# Reading a nanobody interface on ribonuclease P protein component 2

Our target is ribonuclease P protein component 2 from a Candidatus Woesearchaeota archaeon, or possibly one domain of it: MKAKKIIKPLIPSLLPRKRYIAFEILSEKQITDFKAINQAILASFNRFAGDYGAAQAQPIIVKNKWDPAVQKGIICINHKWTDHMKASLALVKEIKNKKVTIRSLIVSGMINKACKAM

Our starting binder is a nanobody of 124 residues: QVQLQESGGGLVQAGGSLRLSCAASGRGVDYRPGGWFRQAPGKEREFVAAVQLDLATPYYADSVKGRFTISRDNAKNTVFLQMNSLKPEDTAVYYCAGGDGLMPALRRMTGPYWGKGTQVTVSS

A model of the two together, with the target as the first chain:
């Protein structure tokens, strides 16, 4: 079945703009569990930005862009909240009882550009 | 509306100290600042320090670790940045940031919220 009808906006600037943040997880032992990484990052964002901030920012860690071999991934988020996500990534100290450091690599409006920094 | 007010900036010689503060105010909103960013002219805003609200665990950018200390006064809903051993490279406008707290919000938030910042100028 073809995709559902898309409602065209009257003014394009009324649509939420997204940004893509490439990130990497530095750890002594590899962490491949995407669910654990997703939960840790989103919980940190909720603690820093709050529940209403999280609802507005709509952060999504893009599952099909997560590369467990190099521990790099992509976050899609509302463009106004990228700094809050950078702080939230810095605040993650451990995942599954393993010490981590999470770094943001690049922020881009285009997912392909963010993926190149992976 | 949530209003953030940064203060405590100024002109100081290299090696000196400044203490920044940021208070959040606003009708019917439980908003808690918990982080500091800075922006030098012609550069993107960069992360400086943050503290986890429920654990009071601080984190610092590598460029300021050991020289800056973030802290909170929960009673006054205020976050502080003690800046020691200041360098000319620390010259920037400093902004605070955070999010909603634990209390139920009485009104819809449309953040993020940014104040005007406070200028820090470190002369050599």
């Amino acid at each position: 079945m073809k995709a559902k009808k898309i409602i065209k906006p009257l003014i394009p600037s009324l649509l939420p703009r997204k940004r893509y943040i490439a990130f990497e997880i530095l750890s002594e032992k590899q962490i491949t569990d995407f669910k654990a990484i997703n939960q840790a990052i989103l919980a940190s964002f909720n603690r820093f930005a709050g529940d209403y901030g999280a609802a507005q920012a709509q952060p999504i860690i893009v599952k099909n862009k997560w590369d467990p071999a190099v521990q790099k991934g992509i976050i899609c988020i509302n463009h106004k909240w990228t700094d809050h996500m950078k702080a939230s990534l810095a605040l993650v100290k451990e995942i599954k009882n393993k010490k981590v450091t999470i770094r943001s690599l690049i922020v881009s409006g285009m997912i392909n550009k963010a993926c190149k920094a992976m | 509306q949530v209003q953030l007010q940064e203060s405590g900036g100024g002109l100081v010689q290299a090696g000196g100290s400044l203490r920044l503060s940021c208070a959040a105010s606003g009708r019917g909103v439980d908003y808690r600042p918990g982080g500091w960013f800075r922006q030098a002219p012609g550069k993107e805003r960069e992360f400086v320090a943050a503290v986890q609200l429920d654990l009071a665990t601080p984190y610092y950018a590598d460029s300021v670790k050991g020289r800056f200390t973030i802290s909170r006064d929960n009673a006054k809903n205020t976050v502080f940045l003690q800046m020691n051993s200041l360098k000319p490279e620390d010259t920037a406008v400093y902004y605070c940031a955070g999010g909603d707290g634990l209390m139920p919000a009485l009104r819809r938030m449309t953040g993020p919220y940014w104040g005007k910042g406070t200028q820090v100028t470190v002369s050599s």

The site is mostly helical. On the target, F48, A87, A90 and L91 offer hydrophobic surface, with R47, K80, D83, H84 and K93 among their polar neighbors. The binder meets it with its framework and its CDR2 and CDR3 loops.

Every structure and every change in binding here is computed, and none is confirmed by measurement. Numbering runs sequentially along each chain, with no antibody scheme.

## L53F/D54L/G99D/G111P

We begin with L53F/D54L/G99D/G111P, whose predicted binding is far weaker than that of the starting design. Binder L53 and D54 originally graze target R47, and G111 grazes target W81. Binder G99 forms a backbone-to-backbone hydrogen bond with target F48, a close approach that may leave little room for aspartate. The variant has no reliable pose.

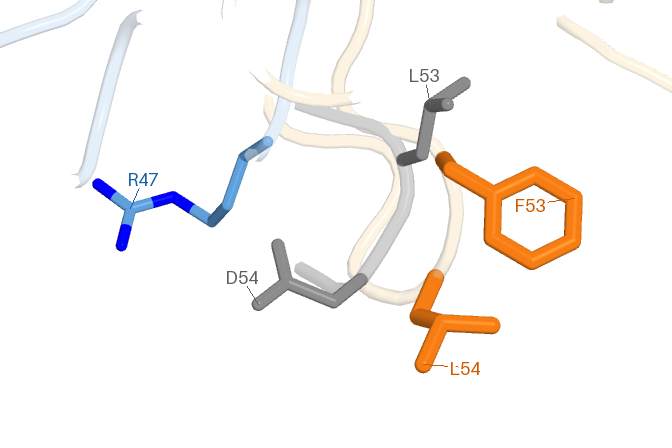
D54L and L53F near target R47, overlaid on the earlier pose, with old side chains gray, new ones orange and target residues blue. Each close-up shows one of several predicted models, with close polar atoms joined by dashes; the text counts only contacts that most of the models share.

## G35P/A50L/L53V/P112Q

If we make G35P/A50L/L53V/P112Q, the binder is expected to bind much worse. Beforehand, binder A50 rests against target L91, and P112 against target K80, W81 and H84; the other two sites make only slight contact. No convincing complex emerges. Losing the proline ring could matter, but we cannot separate the mutations.

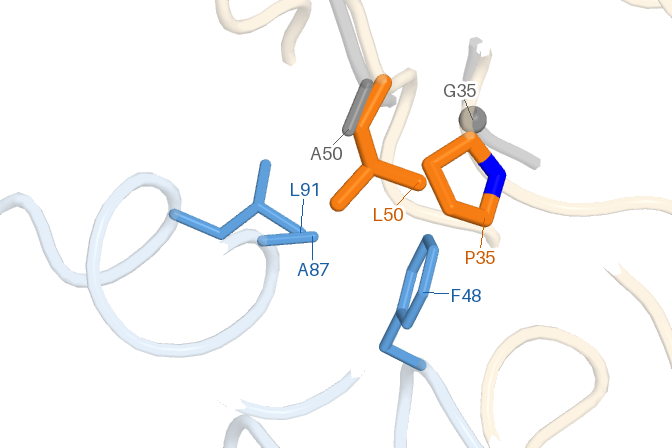
A50L and G35P on the earlier pose, with target F48, A87 and L91.

## Y59W/D100K

Y59W/D100K should come out far behind the best design so far. Binder Y59 lies against target A90, while D100 hydrogen-bonds to the backbone of target D51, Y52 and G53. Lysine removes a like charge near D51, but cannot accept hydrogen bonds as aspartate does. With no dependable pose, the bulkier tryptophan is just as much a suspect.

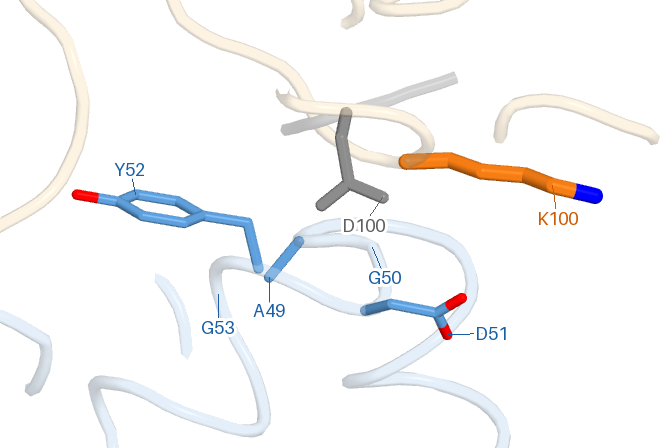
D100K beside target A49, G50, D51, Y52 and G53.

## G98R/G111Y

Computationally, G98R/G111Y binds very unfavorably compared with the best design so far. Binder G98 makes a backbone hydrogen bond to target H84, and G111 brushes target W81. Large side chains here might crowd the interface or reshape CDR3, though the variant's placement is too uncertain to tell.

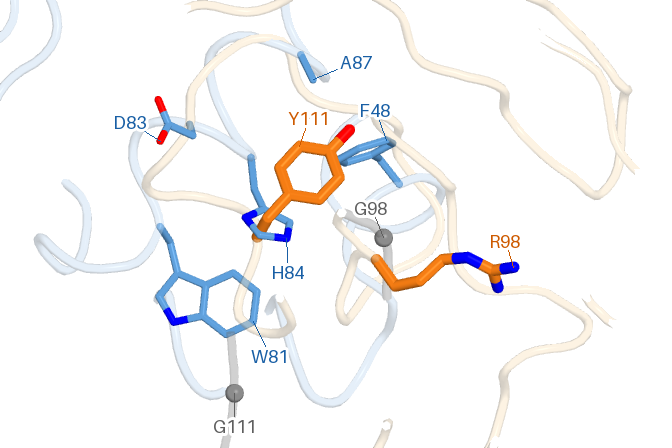
G98R and G111Y on the earlier pose, with target F48, W81, D83, H84 and A87.

## Q52K/G99M

In Q52K/G99M, the predicted association is far weaker than in the best design so far. Binder Q52, which leans on target L91, gains a positive charge near target R47. Methionine adds bulk where binder G99 meets the backbone of target F48. Either could contribute, and no clear pose results.

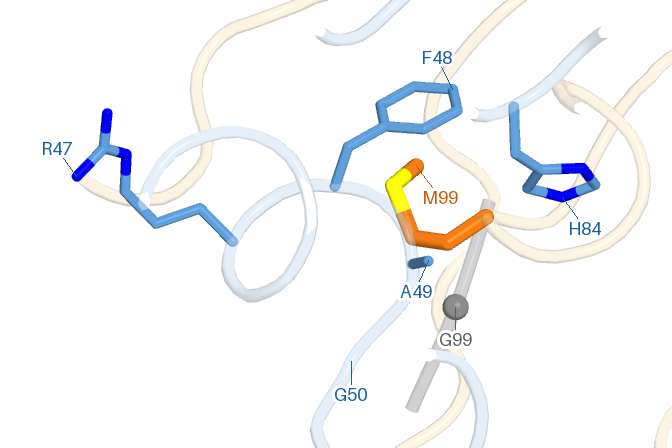
G99M on the earlier pose, with target R47, F48, A49, G50 and H84.

## D54N/G99Y

Next is D54N/G99Y, which greatly hurts predicted binding. Binder D54 only skims target R47, although neutralizing it may cost some attraction. Tyrosine is the more drastic change, putting a ring at the binder's backbone contact with target F48. We get no trustworthy complex to inspect.

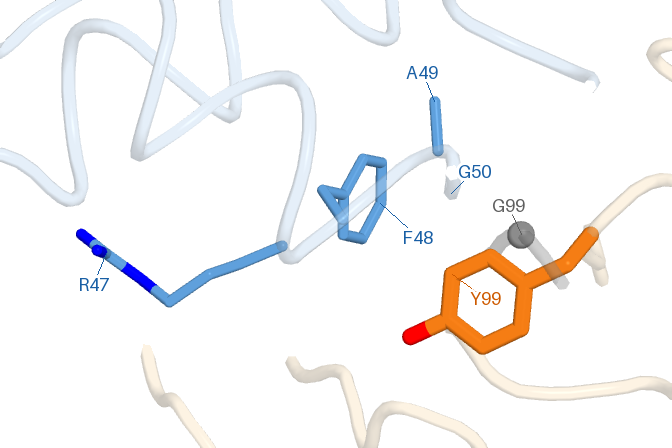
G99Y beside target R47, F48, A49 and G50.

## V51Y/Q52H/L53N/P58I

For V51Y/Q52H/L53N/P58I, predicted binding is stronger than that of the best design so far. Where binder Q52 rested on target L91, histidine keeps that contact and also packs against and hydrogen-bonds to target S44 and R47. A flat ring with polar nitrogens plausibly suits this border between hydrophobic and polar surface.

Binder Y51 and N53 touch only lightly, and I58 loses proline's backbone hydrogen bond to target K93. Histidine is thus the likeliest contributor, though it is not tested alone. We carry all four mutations forward.

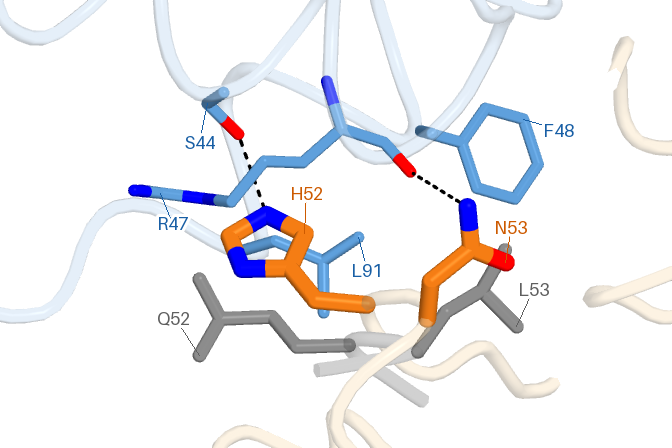
Q52H and L53N with target S44, R47, F48 and L91.

## A50V/D100N

If we add A50V/D100N, the binder is expected to bind better. In the best design so far, binder A50 contacts target F48; valine also reaches A87 and L91, apparently filling out the hydrophobic patch. Binder N100 gives up aspartate's hydrogen bonds to the target backbone and just brushes target A49.

Elsewhere, binder F47 gains contact with target K86, while binder T110 and G111 gain hydrogen bonds to target K80 and Q56, respectively. Better packing and a resettled CDR3 may both help. We keep both mutations.

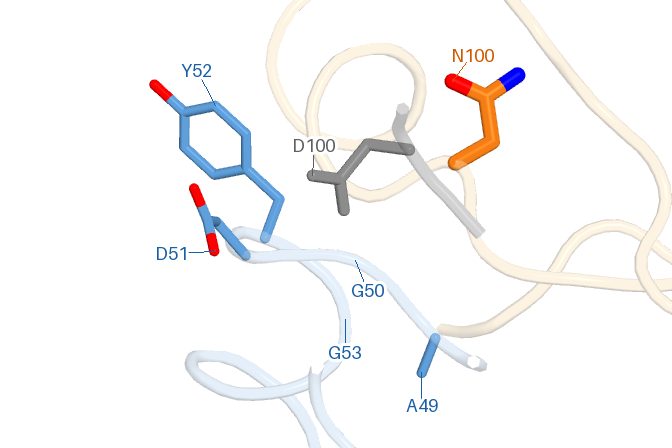
D100N beside target A49, G50, D51, Y52 and G53.

## H52S/L55F/P104S/P112D

H52S/L55F/P104S/P112D should fall far behind the best design so far. Binder L55 and P104 have no lasting target contact, but H52 and P112 both do. Serine is probably too short to span target S44, R47 and L91, and aspartate replaces a packed ring with a charge. The variant finds no reliable pose.

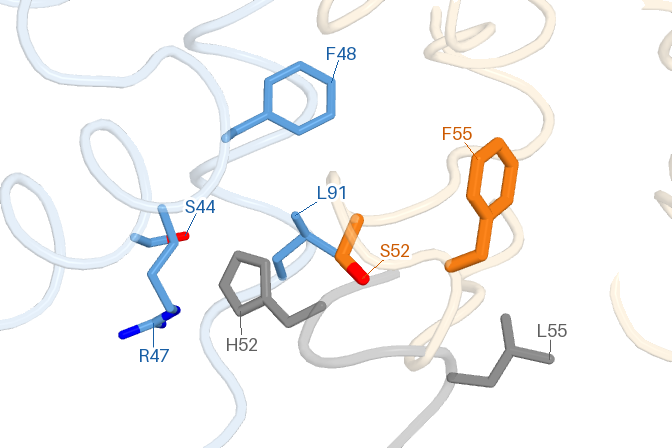
H52S and L55F with target S44, R47, F48 and L91.

## Y51K/G99E/L102M/P112N

In the calculation, Y51K/G99E/L102M/P112N binds much less favorably than the best design so far. Binder Y51 is peripheral and L102 makes no steady contact. Likelier causes are glutamate at the backbone pairing with target F48, or the loss of proline against target K80, W81 and H84. The new contacts remain unresolved.

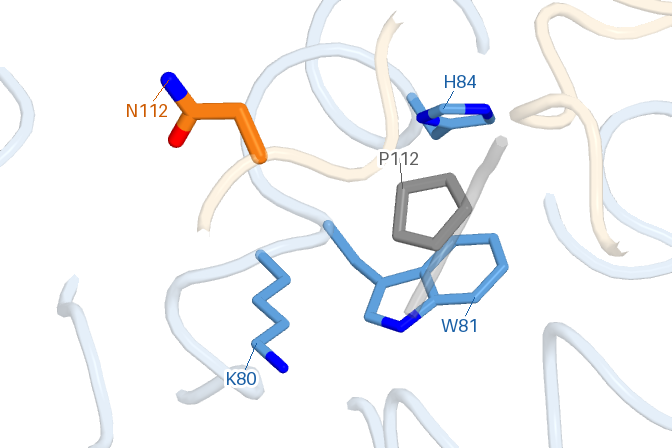
P112N on the earlier pose, with target K80, W81 and H84.

## H52Y/N53Y/G98Q/M109N

With H52Y/N53Y/G98Q/M109N, the modelled interaction is far weaker than in the best design so far. Binder N53, G98 and M109 make only glancing contacts at this stage. Tyrosine keeps a ring at binder position 52, but may misplace the polar group facing target S44 and R47. Lacking a credible pose, we can only speculate.

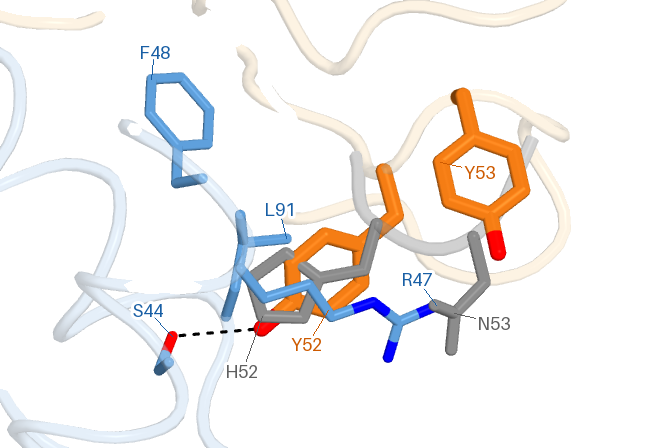
H52Y and N53Y with target S44, R47, F48 and L91.

## Y51V/H52S

Now take Y51V/H52S, which sharply lowers predicted binding. Binder position 51 returns to its original valine, giving up a tyrosine that only grazes target F48 and L91. That points toward the loss of histidine's packing and hydrogen bonds as the larger cost, although no firm pose confirms it.

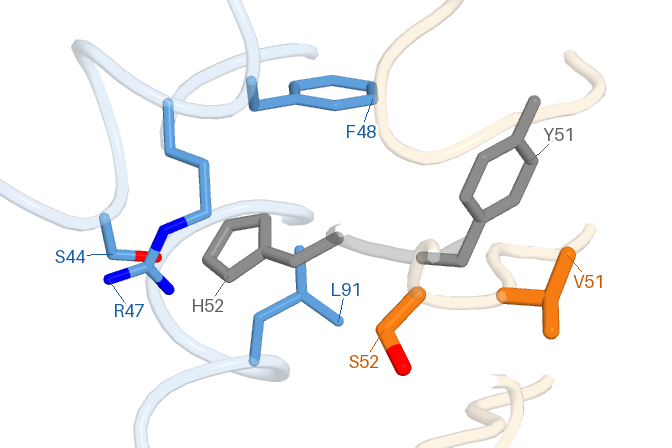
H52S and Y51V with target S44, R47, F48 and L91.

## G34V/G99S

The G34V/G99S variant has far weaker predicted binding than the best design so far. Both binder glycines sit by target F48, G34 in light contact and G99 through its backbone hydrogen bond. Even serine may restrict a backbone shape that glycine allows, but so may valine in CDR1. No well-defined complex emerges.

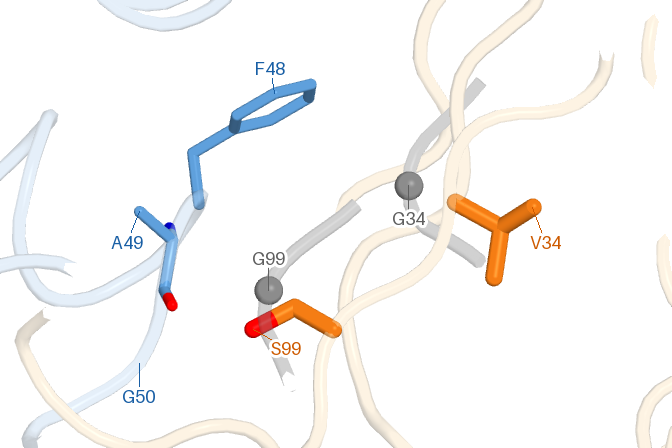
G99S and G34V on the earlier pose, with target F48, A49 and G50.

## H52F/G99N/G101N/G111H

If we introduce H52F/G99N/G101N/G111H, the binder is predicted to bind much worse. Phenylalanine cannot make histidine's hydrogen bonds to target S44 and R47. CDR3 also loses glycines that hydrogen-bond to target F48 and Q56, and another that brushes target Y52. The pose is too uncertain to apportion the loss.

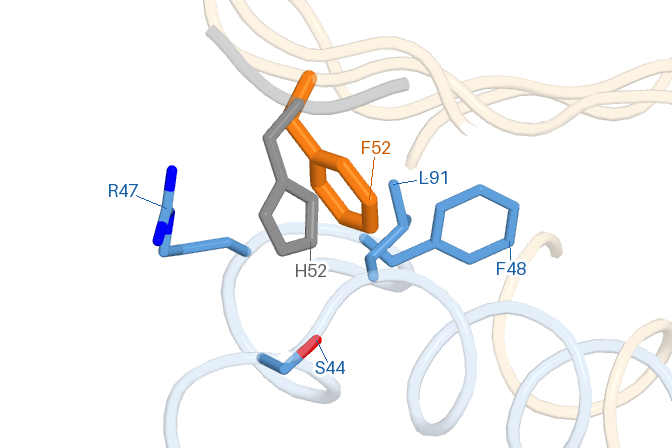
H52F on the earlier pose, with target S44, R47, F48 and L91.

## Y51F/H52E/G99Y/L102I

Y51F/H52E/G99Y/L102I should land far behind the best design so far. The pose shifts. Binder E52 forms a salt bridge with target R47 but loses histidine's contacts with S44 and L91. Binder Y99 lies against target W81 and H84, with the backbone bond to F48 gone. Binder F51 touches lightly, and I102 stays uninvolved.

Binder F37 also leaves target F48 and A87. New contacts, including a salt bridge from binder E44 to target K86, seem unable to repay those losses.

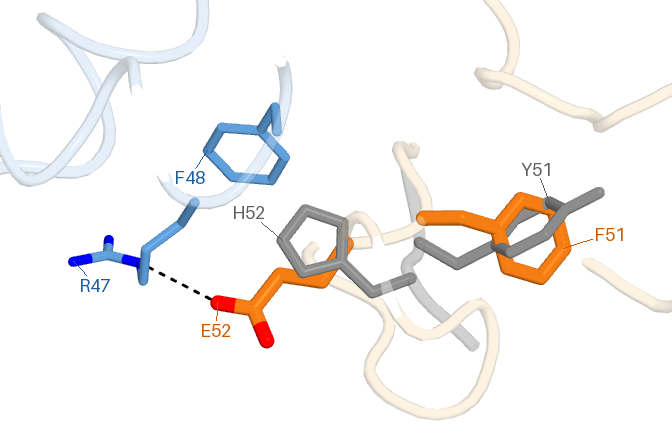
H52E and Y51F near target R47 and F48, with the old binder laid onto the new pose.

## V50R/A97Q/G98R/G111A

Computationally, V50R/A97Q/G98R/G111A compares very poorly with the best design so far. A long, charged arginine replaces the valine nestled against target F48, A87 and L91, probably a poor match. Binder A97 and G98 gain bulk near target F48 and H84, and alanine might disturb the backbone bond to target Q56. No dependable pose is found.

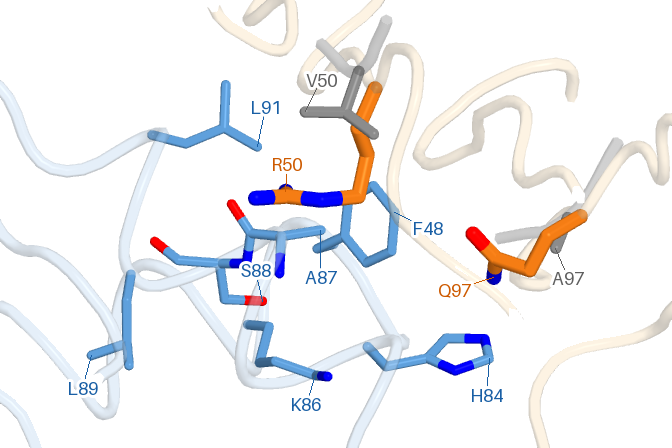
V50R and A97Q on the earlier pose, with target F48, H84, K86, A87, S88, L89 and L91.

## What this target wants

The overall best design carries A50V/V51Y/Q52H/L53N/P58I/D100N, with a confidently modelled interface and far better predicted binding than the start: QVQLQESGGGLVQAGGSLRLSCAASGRGVDYRPGGWFRQAPGKEREFVAVYHNDLATIYYADSVKGRFTISRDNAKNTVFLQMNSLKPEDTAVYYCAGGNGLMPALRRMTGPYWGKGTQVTVSS

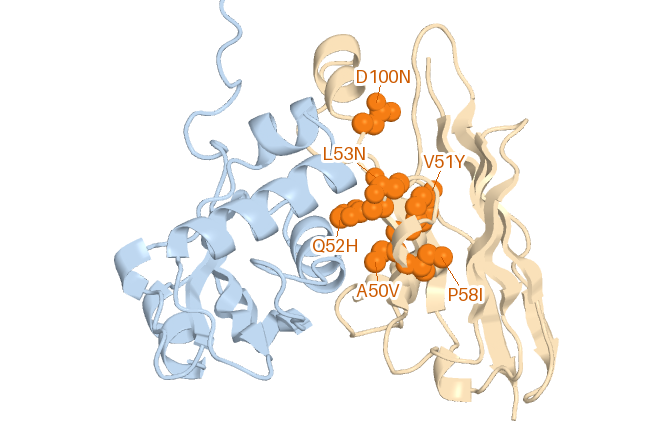
The whole final complex, target pale blue and binder pale orange, with side chains that differ from the start as orange spheres.

The predictions favor hydrophobic cover over target F48, A87, A90 and L91, supplied by binder F37, F47, Y59 and a compact valine at position 50. At binder position 52 they favor histidine, which both packs and hydrogen-bonds. Binder R45 pairs with target D83, W114 rests against D83 and H84, and T57 meets K93, though these framework and loop residues are never varied.

In CDR3, they favor glycines at 99 and 111 for backbone bonds to target F48 and Q56, threonine at 110 to hydrogen-bond with K80, and proline at 112 against K80, W81 and H84. The hydrogen bonds of binder D100 appear dispensable, at least alongside V50.

Since mutations always come in groups, each preference is an inference. Still, the predictions argue against adding side chains at binder 98, 99 or 111, replacing H52 or P112, putting a long or charged residue at 50, and trading hydrophobic packing for salt bridges.